How does a binder grip a patch of protein where large aromatic rings lie beside exposed backbone? The rings call for close, nonpolar company, while the backbone needs hydrogen-bond partners in just the right places. That is the problem posed by our target, an SbsA Ig-like domain-containing protein from candidate division TA06 bacterium DG_78. The structures here are computed, and every verdict rests on a predicted assessment of the interface, with no affinity measured.

The target sequence: MIKRFFKQLRLKLFIVGTVFLLIGLPRGCKDPYDYKPPEDILVPPPDPPQLIFPADSVWYVLDYGDVVFITFQWDTIYDADMYEFEFDTSQSFEKTAWSELTPEDTITFVFWPDTTDTVAYYWHVRAASDFWVWWTSWSEVRTFIIPQAFFENRH

The starting binder, a nanobody: QVQLQESGGGLVQAGGSLRLSCAASGRITSNTVVGWFRQAPGKEREFVATVKWSGRSPVYADFVKGRFTLSRDNAKNMVYLQMNSLKPEDTAVYYCGASDSSLPVNRVSAYDYWGQGTQVTVSS

Residues are numbered sequentially along each chain, without an antibody scheme. At the outset, the binder's Val33 in CDR1 and Thr50, Lys52 and Val59 in CDR2 gather around the target's Trp112. CDR3 covers the target's Trp98 and hydrogen-bonds to the strand carrying Thr108 and Val110. Each mutant is made from the best design so far, the incumbent, and compared with it. Mutations always refer to the binder.

We begin with p.Lys52Ile + p.Leu103Pro, which ranks worse. Ile52 still lies against the target's Trp112, but in CDR3, Pro103 trades the leucine's contact with Trp98 for one with Phe111, which neighbouring Pro104 loses. A second consecutive proline may constrain the loop awkwardly, though either mutation could be responsible.

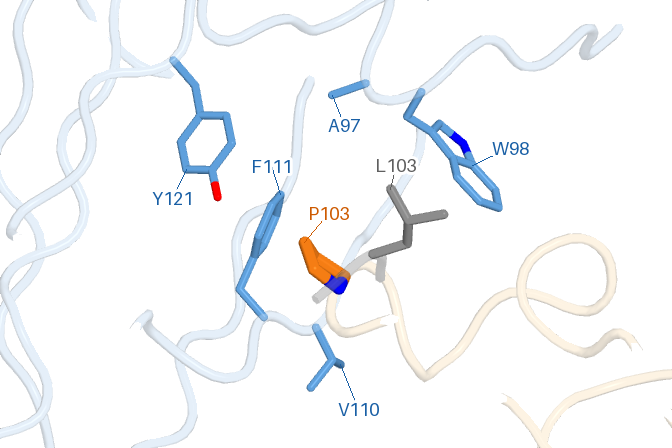
Around p.Leu103Pro are the target's Trp98, Val110 and Phe111, with the old side chain in gray, the new one in orange and target residues in blue. Dashes in these pictures mark polar contacts in a single prediction; only those that persist from model to model count as bonds in the text.

The mutant p.Val33Tyr + p.Arg56Phe is predicted to bind far more weakly. Val33 rests on the target's Trp112, while Arg56 in CDR2 only grazes Trp112 and Thr115. With aromatics at both positions, no reliable binding arrangement emerges. Crowding around the tryptophan is one possible explanation.

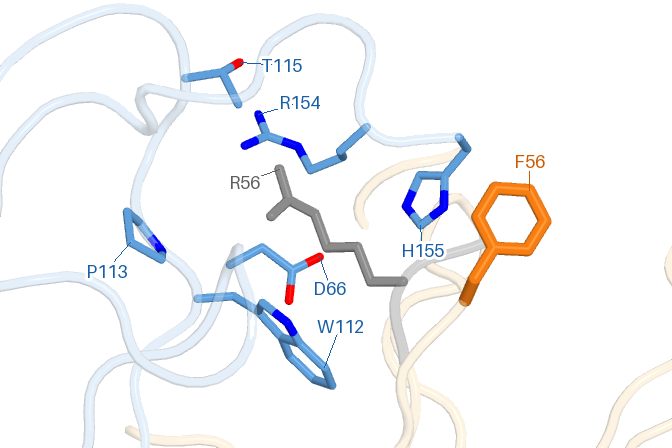
With the mutant laid onto the earlier pose, p.Arg56Phe appears near the target's Asp66, Trp112 and Thr115.

Within CDR3, p.Pro104Tyr + p.Asn106Val ranks far worse, and its placement is uncertain. Pro104 normally nestles among the target's Phe87, Trp98, Phe109 and Phe111, where tyrosine may be too large. Asn106 hydrogen-bonds to the backbone of the target's Thr108 and Val110, something a valine side chain cannot do.

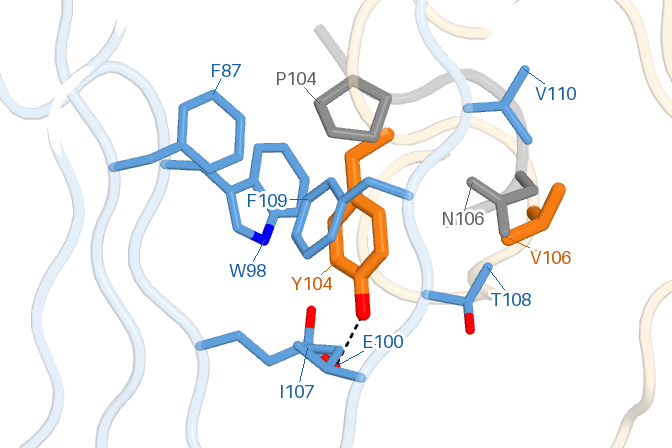
The pair p.Pro104Tyr + p.Asn106Val is shown with the target's Phe87, Trp98, Thr108, Phe109 and Val110.

With p.Gly55Gln + p.Arg56His, the ranking is essentially unchanged, so the incumbent stays. In CDR2, Gln55 brushes the target's Gly65 and Trp112, where glycine had no consistent contact, and His56 gives up the arginine's faint contacts. Little is gained or lost, as we might expect at the rim of an interface.

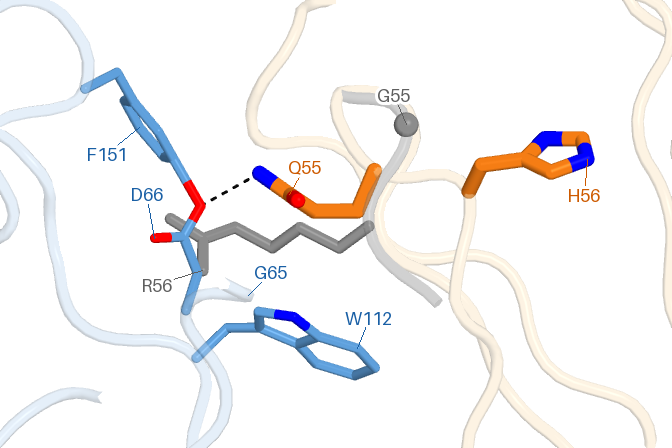
The old binder is laid onto the new pose to show p.Gly55Gln + p.Arg56His near the target's Gly65, Asp66 and Trp112.

For p.Gly55Leu + p.Ala110Leu, predicted binding is much weaker. Leu55 makes only glancing contacts, and Leu110 touches the target's Trp98 as alanine did, but the whole binder shifts. Its Ser30 and Asn31 find hydrogen bonds to the target's Thr115, while Val105 loses its backbone pairing with the target's Val110, and Val59 and Leu103 lose aromatic contacts. The new bonds apparently cannot compensate.

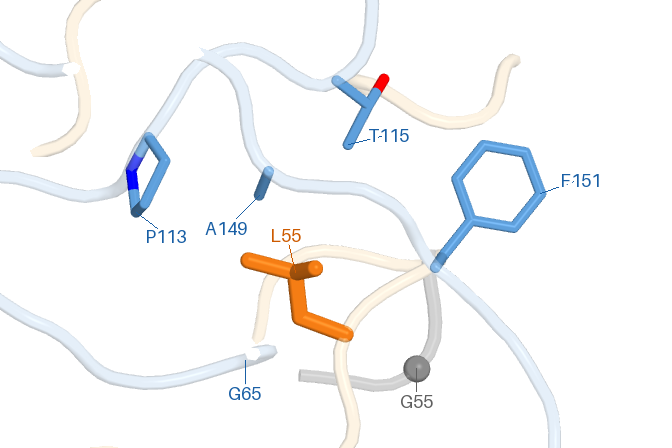
Here p.Gly55Leu is drawn near the target's Gly65, Pro113, Ala149 and Phe151, with the old binder laid onto the new pose.

Combining p.Gly55Leu + p.Val59Met also ranks far worse. Leu55 reaches the target's Trp112, but Met59 keeps only Phe69 and Val110, letting go of Val67 and Trp112. The binder again shifts and bonds to the target's Thr115, this time losing Asn106's hydrogen bonds to the strand. Both shifted mutants share Leu55, which makes it a suspect, although it is never tested alone.

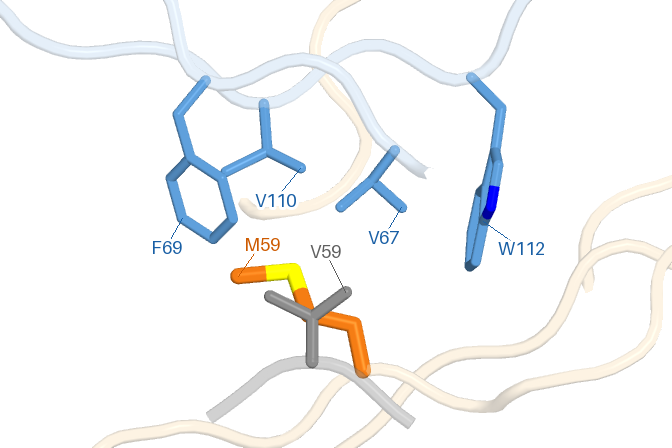
The mutation p.Val59Met is shown among the target's Val67, Phe69, Val110 and Trp112.

Next, p.Gly55Lys + p.Arg107Asn is predicted to bind much more weakly, with no trustworthy pose. In the incumbent, Arg107 of CDR3 lies along the target's Trp98, Ile107 and Phe109 and forms a salt bridge with Glu100. Asparagine has neither the reach nor the charge to imitate that, though Lys55, replacing a flexible glycine, may also contribute.

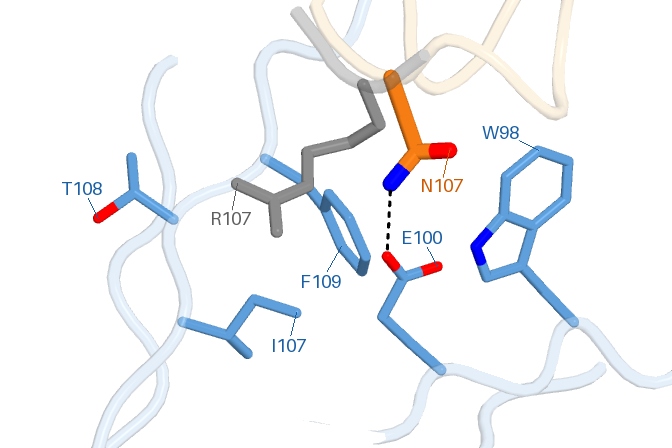
Surrounding p.Arg107Asn are the target's Trp98, Glu100, Ile107 and Phe109.

The pair p.Thr50Tyr + p.Leu103Phe ranks far below the incumbent. Thr50 touches the target's Trp112 and Leu103 touches Trp98, so rings at these positions might seem natural partners. Yet the mutant cannot be placed with confidence, perhaps because the rigid rings need more room than is available.

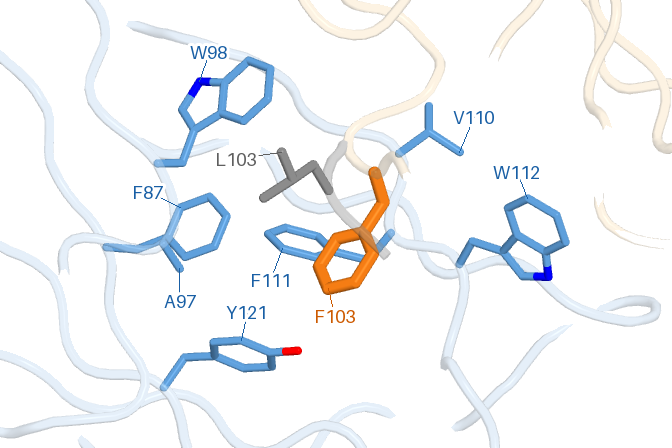
The view of p.Leu103Phe includes the target's Phe87, Trp98, Phe111 and Trp112.

Shortening CDR2 side chains with p.Lys52Thr + p.Arg56Ser gives weaker predicted binding. Both new residues touch the target's Trp112, and Arg107 gains a hydrogen bond to the backbone of the target's Thr108. However, the binder's Thr50 and Val59 come away from Trp112, and Leu103 from Trp98, suggesting a looser fit around both tryptophans.

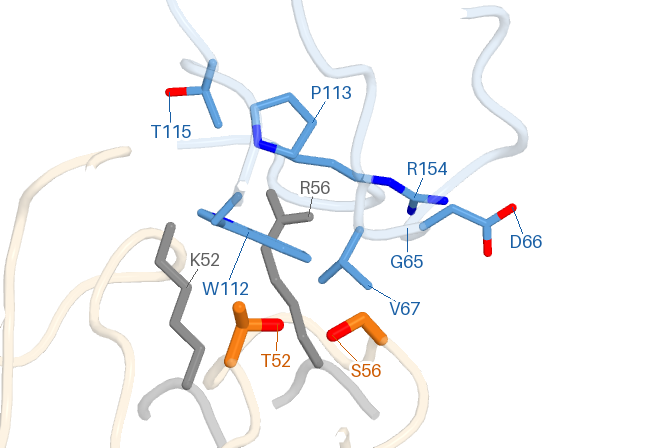
The mutations p.Lys52Thr + p.Arg56Ser appear with the target's Asp66, Val67, Trp112 and Thr115.

Now p.Val59Ala + p.Pro104Gln ranks far worse and yields no dependable complex. Alanine probably cannot span the target's Val67, Phe69, Val110 and Trp112 as valine does. Glutamine would bring a polar amide into the aromatic cluster that holds Pro104. Either could undermine the nonpolar packing.

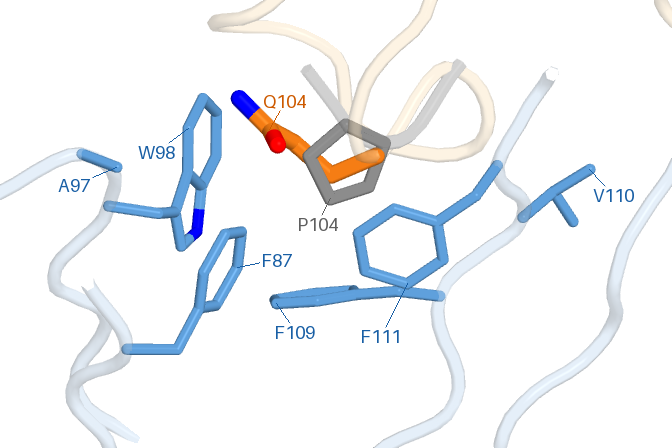
Around p.Pro104Gln are the target's Phe87, Trp98, Phe109 and Phe111.

The mutant p.Pro104Ile + p.Ser109Arg is predicted to bind more tightly and becomes the incumbent. Ile104 keeps proline's aromatic partners, offering them a branched, nonpolar side chain. Arg109, also in CDR3, retains serine's contact with the target's Trp98 and adds a hydrogen bond to the backbone of Ser99.

The neighbours adjust as well. The binder's Leu103 moves from Trp98 to Phe111 and pairs its backbone with that of the target's Trp112. Lys52 also hydrogen-bonds to the Trp112 backbone, while Val33 and Thr50 lose touch with that residue. Replacing proline may let the loop settle better, but we cannot divide the credit between the mutations.

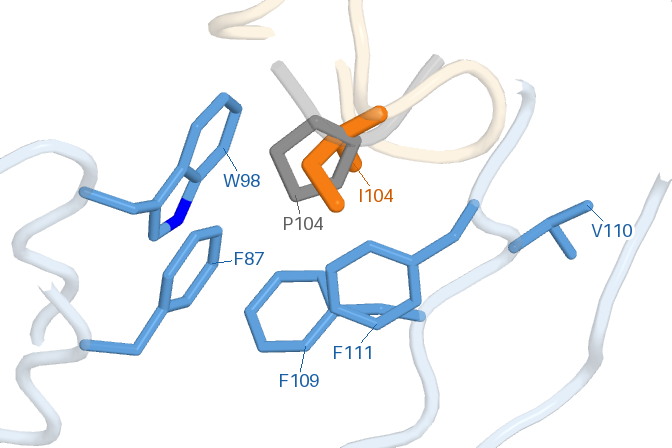
The mutation p.Pro104Ile is shown among the target's Phe87, Trp98, Phe109 and Phe111.

Against this new incumbent, p.Ser101Ile + p.Arg109Tyr ranks worse. Ser101 in CDR3 now hydrogen-bonds to the target's Asp114, whereas isoleucine finds no lasting contact. Tyr109 stays against the target's Trp98 but drops the bond to Ser99. These polar losses plausibly explain the decline.

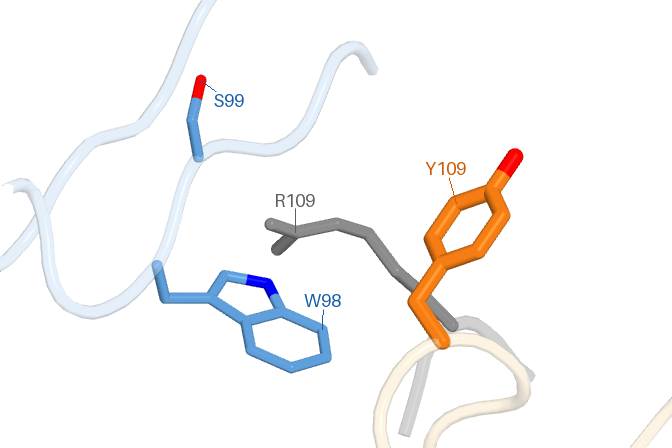
Beside p.Arg109Tyr are the target's Trp98 and Ser99.

At the same positions, p.Ser101Asn + p.Arg109Lys ranks better, and both mutations carry forward into the incumbent. Asn101 preserves the hydrogen bond to the target's Asp114, and Lys109 keeps both the Trp98 contact and the bond to the Ser99 backbone. Since the partners are unchanged, the contacts do not explain the gain.

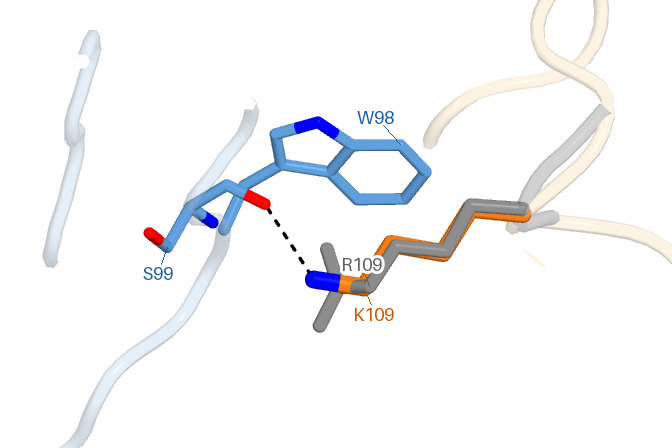
The mutation p.Arg109Lys is drawn with the target's Trp98 and Ser99.

Predicted binding weakens with p.Lys52Gly + p.Asn106Asp. Gly52 hardly reaches the target's Trp112 and loses the bond to its backbone. Asp106 keeps its packing and its bond to the target's Val110, but loses the one to Thr108, plausibly because a carboxylate cannot donate a hydrogen bond. The binder's Arg56 gains contacts with Trp112 and Pro113, but Val59 leaves Trp112 and Arg107 leaves the target's Ile107.

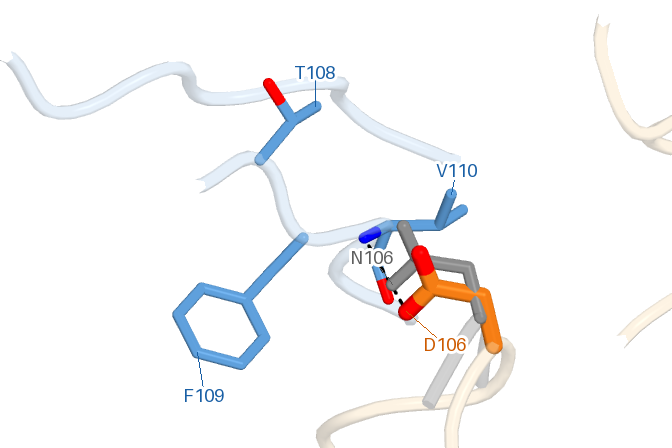
The view of p.Asn106Asp shows the target's Thr108, Phe109 and Val110.

Removing both lysines with p.Lys52Met + p.Lys109Thr also ranks worse. Met52 lies against the target's Trp112, now joined by Arg56, but has no amino group to bond with the backbone. Thr109 only skims the target's Trp98 and Glu100, losing the Ser99 bond, and Leu103 loses contact with the target's Pro113. Both lysines seem useful for their length and their polar tips together.

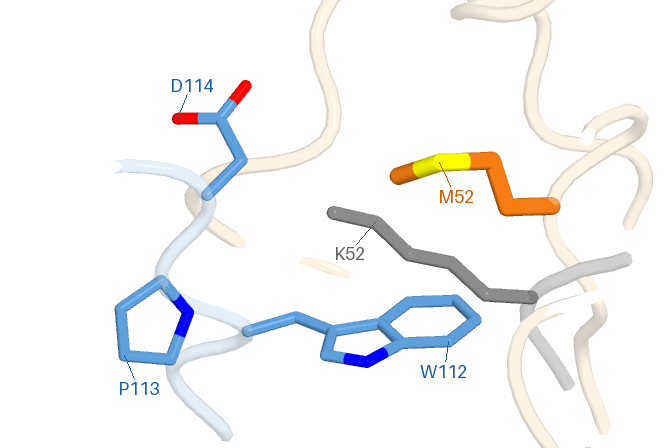
Near p.Lys52Met are the target's Trp112, Pro113 and Asp114.

For p.Gly55Gln + p.Val59Leu, the prediction is weaker binding. Gln55 sits more fully against the target's Trp112 than glycine does. Leu59 keeps Val67 and Trp112 but loses the target's Phe69 and Val110. Since Gln55 appeared earlier in a neutral mutant, leucine is the likelier cause, although the background has changed.

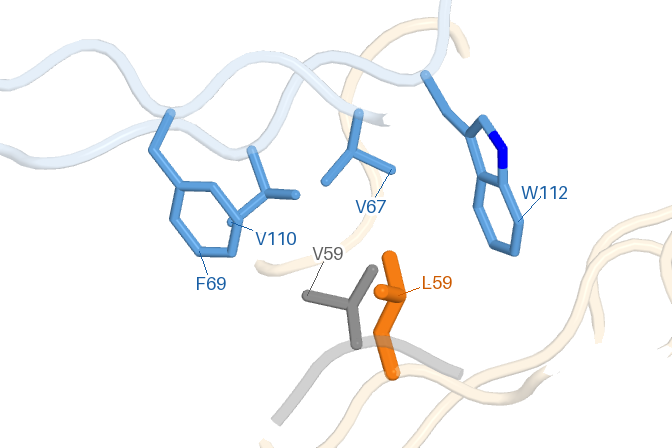
The mutation p.Val59Leu appears with the target's Val67, Phe69, Val110 and Trp112.

The mutant p.Lys52Leu + p.Leu103Tyr ranks worse. Leu52 touches the target's Trp112 without bonding to its backbone. Tyr103 retains the backbone pairing with Trp112 but gives up leucine's packing against Phe87, Phe111, Pro113 and Tyr121. The binder's Val59 also leaves Trp112, and a new bond from Arg107 to the target's Thr108 backbone seems insufficient to offset these losses.

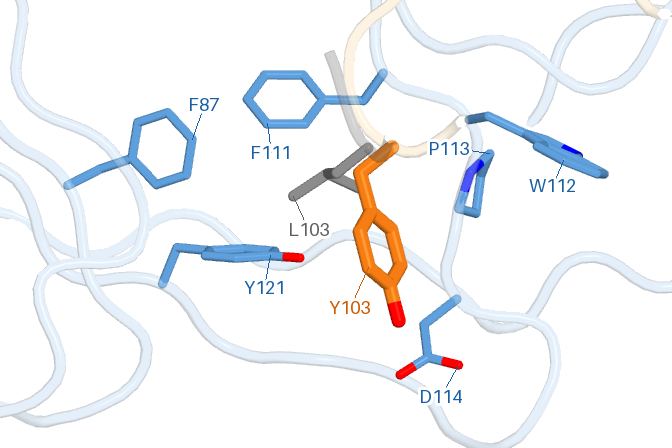
Surrounding p.Leu103Tyr are the target's Phe87, Phe111, Trp112, Pro113 and Tyr121.

The best design overall therefore carries p.Ser101Asn + p.Pro104Ile + p.Ser109Lys. It ranks far better than the starting nanobody, and its interface is predicted with confidence.

Its sequence: QVQLQESGGGLVQAGGSLRLSCAASGRITSNTVVGWFRQAPGKEREFVATVKWSGRSPVYADFVKGRFTLSRDNAKNMVYLQMNSLKPEDTAVYYCGASDNSLIVNRVKAYDYWGQGTQVTVSS

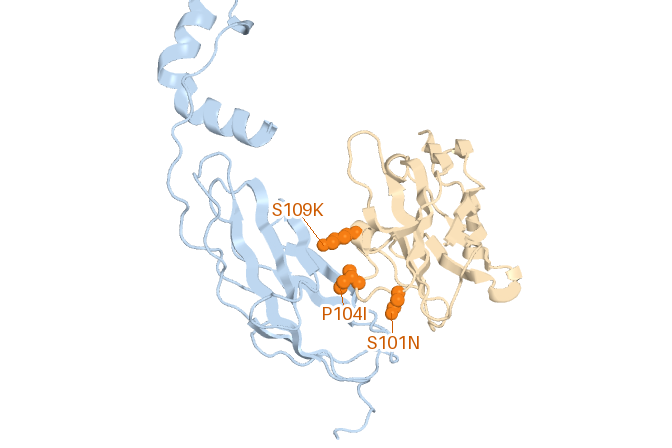
In the whole final complex, the target is pale blue, the binder pale orange, and side chains that differ from the start are orange spheres.

So what does this target want? The predictions favor aliphatic side chains against its aromatic rings: Leu103 and Ile104 in the cluster around the target's Phe87 and Phe111, and a compact Val59 spanning Val67, Phe69, Val110 and Trp112. They also favor satisfying its exposed backbone, with the binder's main chain at Leu103 and Val105 pairing with Trp112 and Val110, and the amide of Asn106 bonding to Thr108 and Val110.

Around that core, the preferred binder has long, positively charged side chains that both pack and bond: Lys52 at the target's Trp112, Arg107 at Trp98 and Glu100, and Lys109 at Trp98 and Ser99. Position 101 suits a small polar residue, here asparagine, that can reach the target's Asp114.

Because mutations come in pairs, individual preferences remain inferences. Still, the predictions argue against adding aromatic rings at the contact positions tested, putting a polar residue at 104, resizing Val59, replacing Lys52, or enlarging Gly55 to leucine or lysine. They favor a binder that fits snugly among the target's rings while keeping its hydrogen bonds to the backbone beside them.